The target is a large polyvalent protein associated domain-containing protein from Lactobacillales, or possibly one domain of it: MRDEVKERLELLSAIHDLGYESLRYSIFNEHRPSEWETRIDYNPELELYEVYSTMDRASTGSIFKFKTFEEAKEKFIHNLKLTVFQNKTSVENGEVPEYPSPLWDKIEVDIENMRCIVEQEIKKRHFESLHYVLFDENKRLPWAFHLYQKNGKFYVDGRDDRSYIVGHSKEYDNFESAKKDFFDKLELVIESNKLNIQLGLPVEYSSPLWDEKGDD

The starting design is a 94-residue minibinder: SENLAELLIRMLKLILRAAKNADDDGSYEGYIIRKNFRKLKYVLEKKVGIDFSTLAKYADNDDEDYDFLDDVDPIDVDDAEKLIKILEEVLEKQ

A model of the two together, with the target as the first chain:
Amino acid sequence: MRDEVKERLELLSAIHDLGYESLRYSIFNEHRPSEWETRIDYNPELELYEVYSTMDRASTGSIFKFKTFEEAKEKFIHNLKLTVFQNKTSVENGEVPEYPSPLWDKIEVDIENMRCIVEQEIKKRHFESLHYVLFDENKRLPWAFHLYQKNGKFYVDGRDDRSYIVGHSKEYDNFESAKKDFFDKLELVIESNKLNIQLGLPVEYSSPLWDEKGDD
Amino acid sequence: SENLAELLIRMLKLILRAAKNADDDGSYEGYIIRKNFRKLKYVLEKKVGIDFSTLAKYADNDDEDYDFLDDVDPIDVDDAEKLIKILEEVLEKQ
Repeated sequence: MRDEVKERLELLSAIHDLGYESLRYSIFNEHRPSEWETRIDYNPELELYEVYSTMDRASTGSIFKFKTFEEAKEKFIHNLKLTVFQNKTSVENGEVPEYPSPLWDKIEVDIENMRCIVEQEIKKRHFESLHYVLFDENKRLPWAFHLYQKNGKFYVDGRDDRSYIVGHSKEYDNFESAKKDFFDKLELVIESNKLNIQLGLPVEYSSPLWDEKGDD
Repeated sequence: SENLAELLIRMLKLILRAAKNADDDGSYEGYIIRKNFRKLKYVLEKKVGIDFSTLAKYADNDDEDYDFLDDVDPIDVDDAEKLIKILEEVLEKQ
């Protein structure tokens, strides 16, 4: 006797083990077909498993039929892997993938490179003493400027002494525009704190960029 | 060494730079502008010794209690540029 609950759990476990939760799939017709979706269904009248993918506008591609769950599972997982491979290849070739996903969005893969680029620029400008946070949206550093990625977009904001956003975050389509705004904000805070020192007003925090160093 | 007038012009240029980058009052630039404009207004009124009647000639209002600096919108680039020009002219006459 077929145990659909057990079969569903095995498929979900395999998806989880591969890190494929963000892919579009349907297990045993759990929802209406969507476009670009990998599907595995069971036909009780034929006593067969059916594995197929949908296309643009959710039309059905070739249907592969299997007598056993293990054969169908193998094909279903293979088709998911193929989806990842094809969409990674599209992004690498500068083409538009079938849909957005952390499995092939260049931004998700490139975060460490972007962090390194920003850190290098910080060193060149001698901004190491400033409070900033890169690609760690929830890190709590008082008076920090943040640059981070979320849902395929970039965000820049400044935080107060309790790490709440001052005003609102600015959203950008690309890294270079967000990086420019991030450094523009850092330059504003430097000049503002230099003025505070000259006016005898408190600064947000101590930094050699605006403190007058004591002489030796 | 920077005298007080030069410092005030630099404060206004910071405000102008922030205003050019601000998208609205709720941005970080809006916060910086408001914070520094309050400081600027205090310094202009109390420490520079600029005669308030000199500034009032640029006011749109003949109310004797009118405070020109309260009516300036520091996030508005045109207002900020107008104020810089006024201060540069006043400081050149000194």

The site centers on a target helix running from about D181 to L199, where nonpolar L188, V189, L195 and L199 alternate with polar residues such as K185, E191, N196 and Q198. Strand residues F145 and K170 and loop residues V166, H168 and L201 lie alongside. The binder meets this surface with its first two helices and the loop between them. Every structure and binding outcome here comes from computation, with nothing measured in a laboratory.

What does L7A do in the binder's first helix? It is predicted to destabilize the complex. Leucine rests against target Q198 and L199, whereas with alanine the binder cannot be placed reliably. A lone methyl group probably covers too little of this end of the target helix. The starting sequence remains the working design.

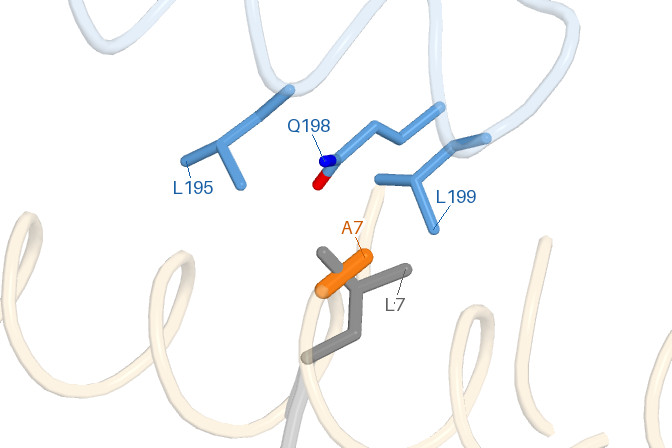
L7A near target L195, Q198 and L199, with the old side chain gray, the new one orange and target residues blue. Dashes in these pictures mark polar contacts in a single prediction; the text follows the consensus of the predictions, so the two can differ.

How does E29Q fare in the second helix? It is computed to be strongly unfavorable. Glutamate forms salt bridges with target K170 and K185, though it also sits near the like charge of D181. Glutamine keeps the shape without the charge and yields no dependable binding pose, suggesting that attraction to the lysines outweighs repulsion from the aspartate.

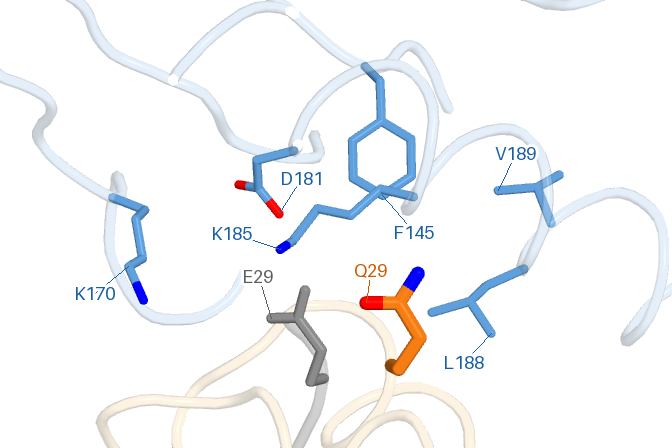
E29Q with target K170, D181 and K185 among the surrounding residues.

What about A18V in the first helix? The mutation is predicted to destabilize the complex. Alanine nestles against target L188, and with valine the binding arrangement becomes uncertain. Valine's branched side chain may crowd this close approach, and it also suits a helix less well.

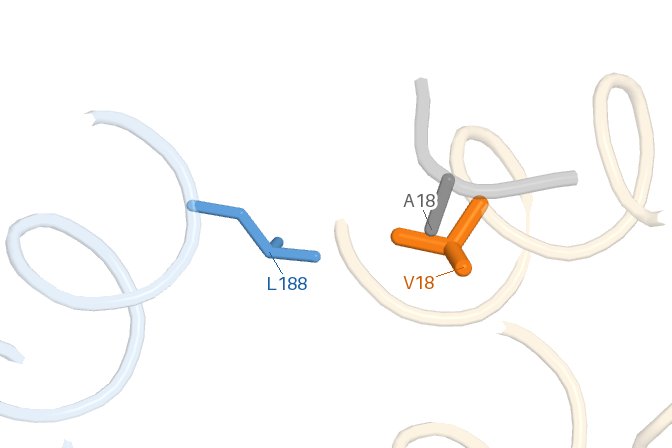
A18V beside target L188.

What follows from R10Y in the same helix? A large destabilization is predicted. Arginine makes a salt bridge with target E191 and a hydrogen bond with Q198. The tyrosine design has no trustworthy pose to inspect, but one possibility is that a broad, rigid ring fits poorly where a flexible chain lay.

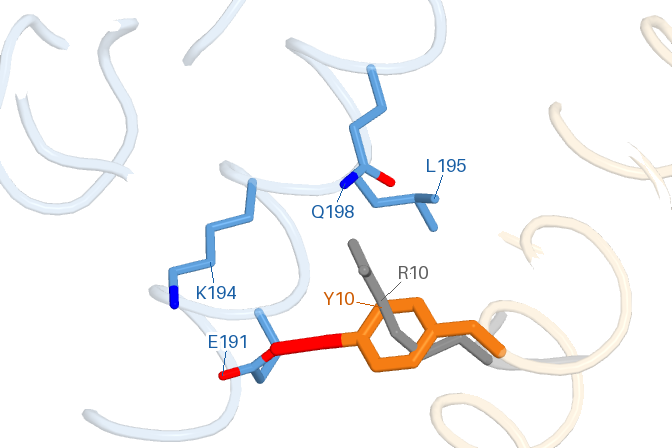
R10Y with target E191, K194, L195 and Q198.

And M11R, one position along? This is computed to be favorable. Methionine lies against target L195 and L199. Arginine gives up L199 but keeps L195 and adds a hydrogen bond to N196, while binder R10 gains contact with L195 and K39 settles against N196. Arginine's hydrocarbon stem and polar tip seem well matched to a leucine next to an asparagine. M11R enters the working design.

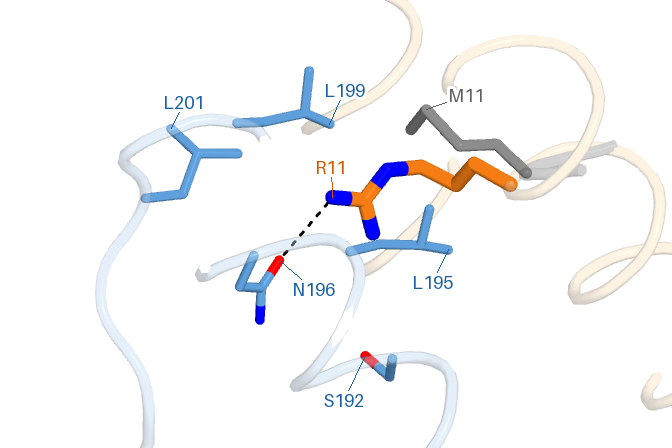
M11R with target S192, L195, N196, L199 and L201.

What happens with A5P, near the start of the first helix? Predicted stability is essentially unchanged. Neither residue makes lasting contact with the target, and proline, although disruptive in mid-helix, is often tolerated in a first turn. The working design keeps alanine.

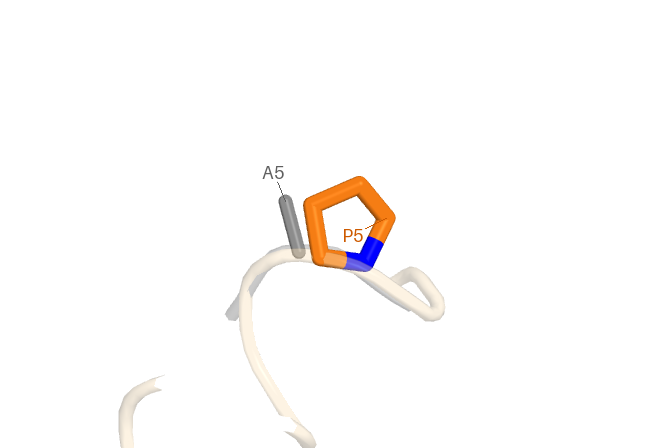
A5P, with no target residue close enough to draw.

How does L7I compare with the working design? It is computed to be neutral and is not adopted. Isoleucine touches target Q198 and L199 just as leucine does, and binder E2 picks up a hydrogen bond to Q198 with no evident benefit. Taken with L7A, this suggests that nonpolar bulk matters more here than exact branching.

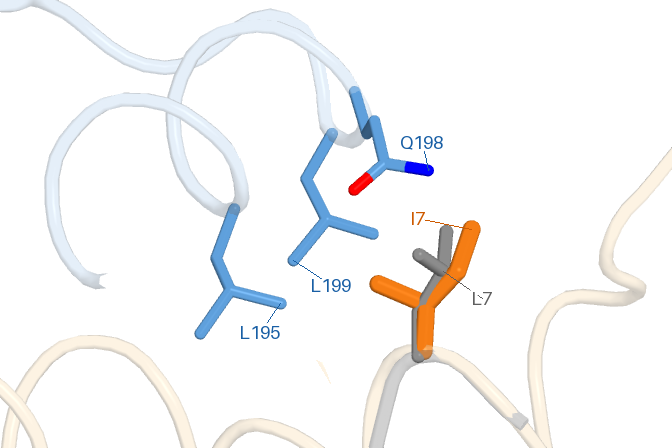
L7I with target L195, Q198 and L199.

What do two phenylalanines, R11F/L14F, do in the first helix? Together they are predicted to destabilize the complex greatly. R11 had contacted target L195 and N196, and L14 had lain against L188, E191 and S192; now the binder has no well-defined placement. The rings may be too bulky for this face, and the hydrogen-bonding group at 11 is gone, but the effects of the two mutations cannot be separated.

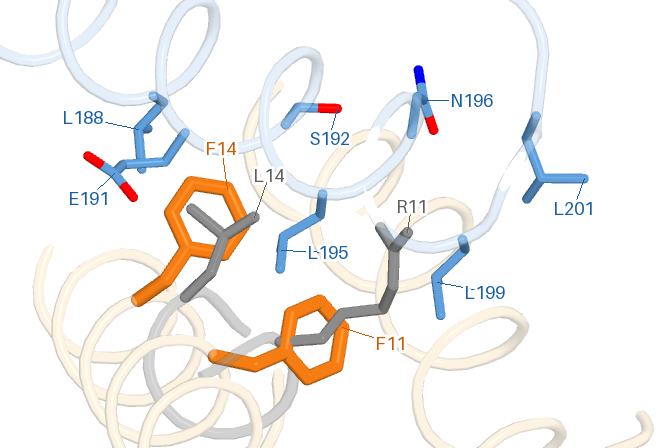
R11F/L14F along the target helix, including L188, E191, S192, L195 and N196.

What comes of E64I, in a binder loop? It is predicted to stabilize the complex greatly and joins M11R in the working design. Neither glutamate nor isoleucine touches the target consistently, so the contacts do not explain the gain. An indirect effect on the binder's own fold or charge is conceivable.

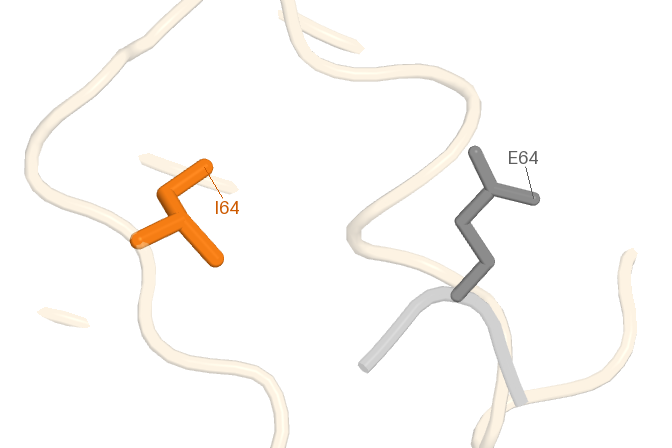
E64I with the old binder laid onto the new pose and no target residue near enough to draw.

What if R11M now restores the original methionine? The reversal is computed to be strongly unfavorable. Methionine keeps target L195 and regains L199, and binder L14 also reaches L195, but the hydrogen bond to N196 disappears, as does contact between binder Y42 and target L201. The comparison again favors arginine, which suggests that its polar reach is worth more than the extra nonpolar contact.

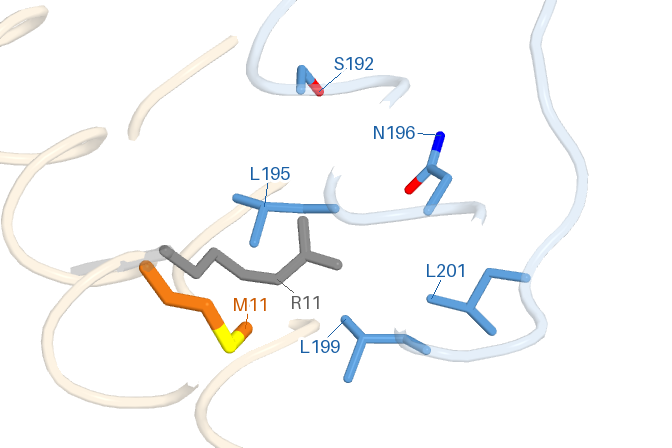
R11M with target S192, L195, N196, L199 and L201.

Where does N21Y, late in the first helix, lead? It is predicted to destabilize the complex substantially. With asparagine, this position shares a backbone hydrogen bond with target K170; tyrosine only grazes K170 and D184. The larger ring may prevent the close approach that the bond requires.

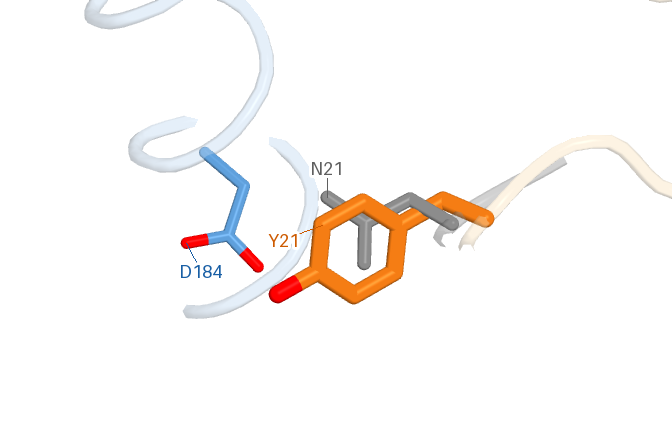
N21Y near target D184.

Does E92A, in the third helix, make a difference? The computed effect is negligible, and the working design stays as it is. Neither side chain engages the target steadily. Removing a negative charge away from the interface is thus no general route to better predicted binding.

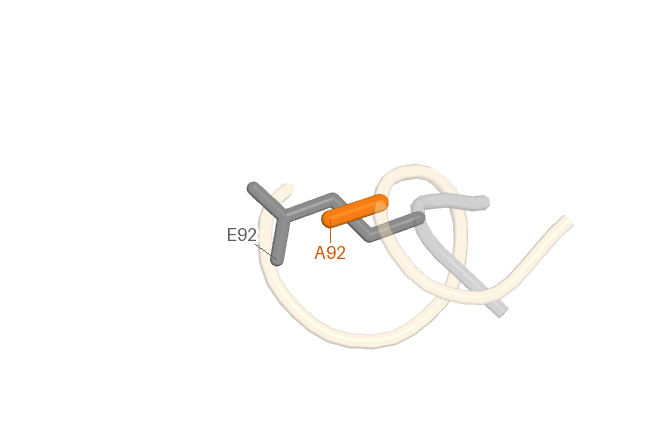
E92A, with no target residue within drawing range.

How does Y28W/I32F play out in the second helix? The pair is predicted to stabilize the complex and is carried forward. Tyrosine contacts target F145, V166 and K185, and tryptophan keeps these while extending to G158, L188 and V189. Isoleucine only brushes L188 and S192, whereas phenylalanine sits firmly against both and against V189. Binder Y31 also gains G167. The larger rings appear to fill a mostly nonpolar hollow beside the target helix, though neither mutation can be credited alone.

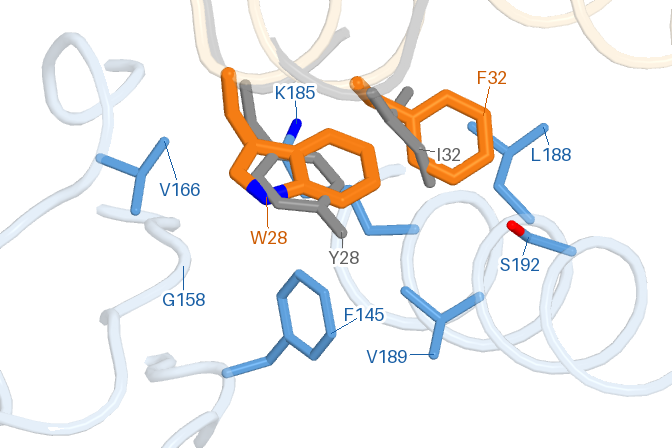
Y28W/I32F with target F145, G158, V166, K185, L188, V189 and S192.

What is the effect of N36S, a turn farther along? Predicted stability stays about level, and the mutation is not kept. Asparagine hydrogen-bonds to target S192, which the shorter serine scarcely reaches, and binder F32 loses contact with V189. That hydrogen bond seems dispensable, perhaps because water can take its place.

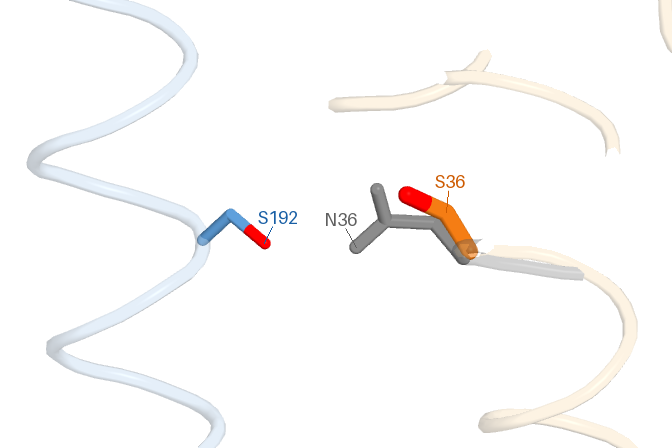
N36S beside target S192.

What about E2R, in the binder's opening loop? The charge reversal is computed to be unfavorable. Glutamate makes only glancing contact with target Q198, and arginine has no steady partner, so the contacts explain little. A positive charge near the start of a helix can oppose the helix dipole, which might contribute.

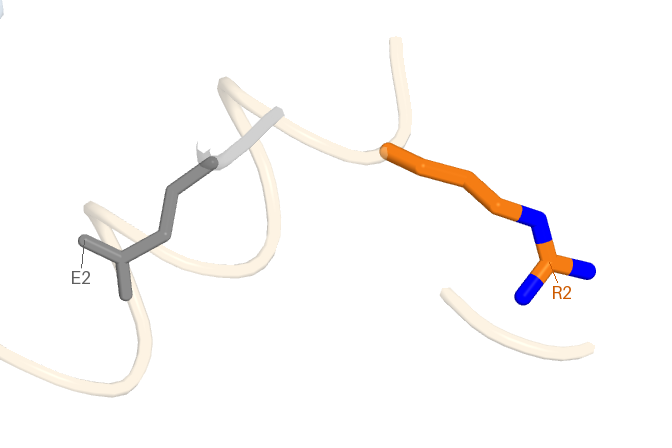
E2R with the old binder laid onto the new pose and no target residue close enough to show.

How does the complex respond to V43A in the second helix? Little change is predicted, and valine stays. Valine leans on target L199, while alanine has no persistent contact. This peripheral touch appears to add little, possibly because binder L7 also covers L199.

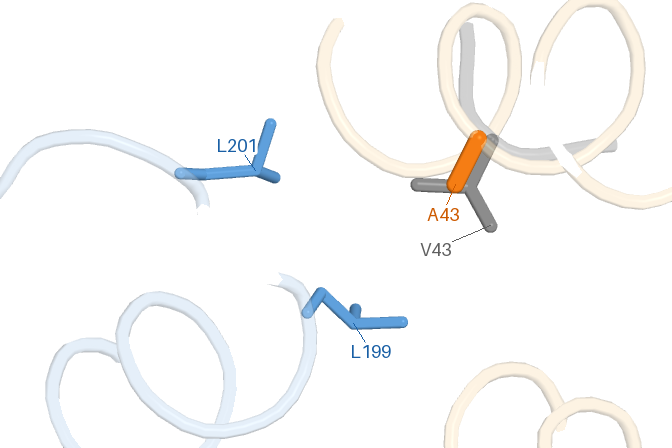
V43A near target L199 and L201.

What results from R11W/Y31F, with a mutation in each interface helix? The combination is predicted to destabilize the complex. Tryptophan spreads across target L195, L199 and L201 but lacks arginine's hydrogen bond to N196. Phenylalanine keeps tyrosine's contacts with V166 and G167. Elsewhere, binder L7 loses L195, F32 loses V189 and K39 no longer rests against N196. The result fits a preference for arginine at 11, although the missing hydroxyl at 31 could also matter.

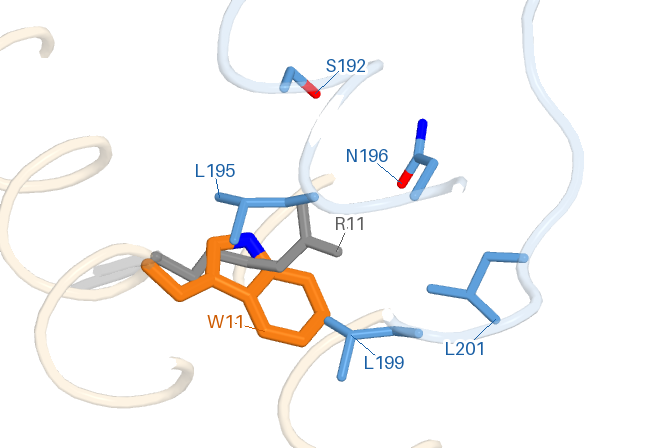
R11W with target S192, L195, N196, L199 and L201.

And R10V, in the first helix? It is computed to be about neutral and is not adopted. Valine keeps contact with target L195 but gives up the E191 salt bridge and the Q198 hydrogen bond, and binder F32 slips off V189. Those polar links therefore look optional in this design. The earlier R10Y penalty may reflect the ring's bulk, though it arose in a different sequence background.

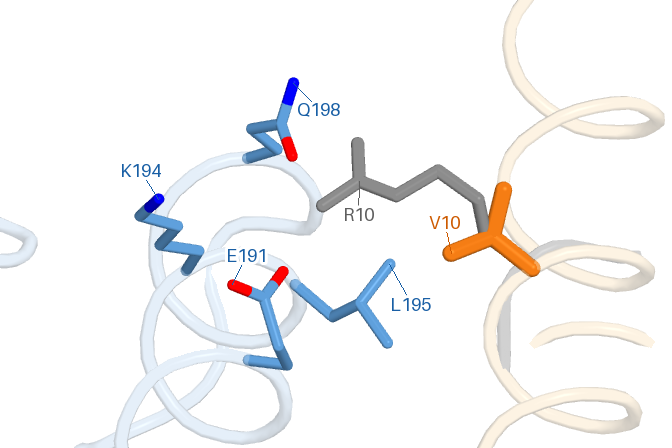
R10V with target E191, K194, L195 and Q198.

The best design overall carries M11R/Y28W/I32F/E64I, has a confidently modelled interface and is predicted to form a far more stable complex than the start: SENLAELLIRRLKLILRAAKNADDDGSWEGYFIRKNFRKLKYVLEKKVGIDFSTLAKYADNDDIDYDFLDDVDPIDVDDAEKLIKILEEVLEKQ

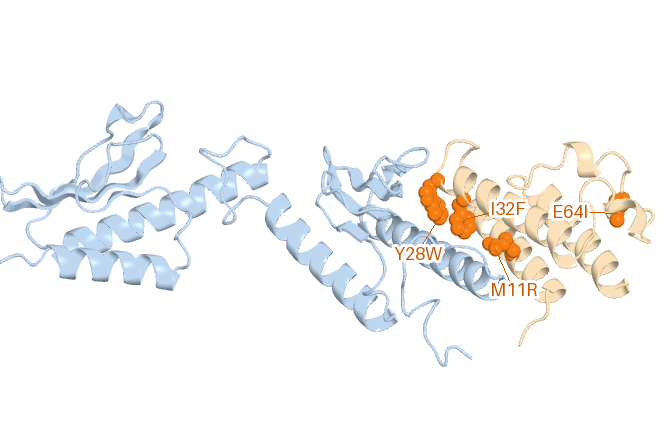
The whole final complex, with the target pale blue, the binder pale orange and side chains that differ from the start as orange spheres.

For this target, the predictions favor a first helix fitted closely to the target's own. Binder position 7 suits leucine or isoleucine against L199, and position 11 suits arginine, which spans L195 and hydrogen-bonds to N196. L14 and a small A18 cover L188, and N21 preserves the backbone bond with K170. On the second helix, the predictions favor W28 and F32 together over the patch formed by F145, V166, L188 and V189, with a negative charge at 29 facing K185. Isoleucine at 64 is also favored, for reasons the interface does not reveal.

The polar links from positions 10 and 36 and the contact from 43 can each be given up at little predicted cost. The changes computed to be unfavorable, and so to avoid, are alanine at 7, valine at 18, glutamine at 29, arginine at 2, methionine at 11, tyrosine at 10 or 21, and the pairs R11F/L14F and R11W/Y31F.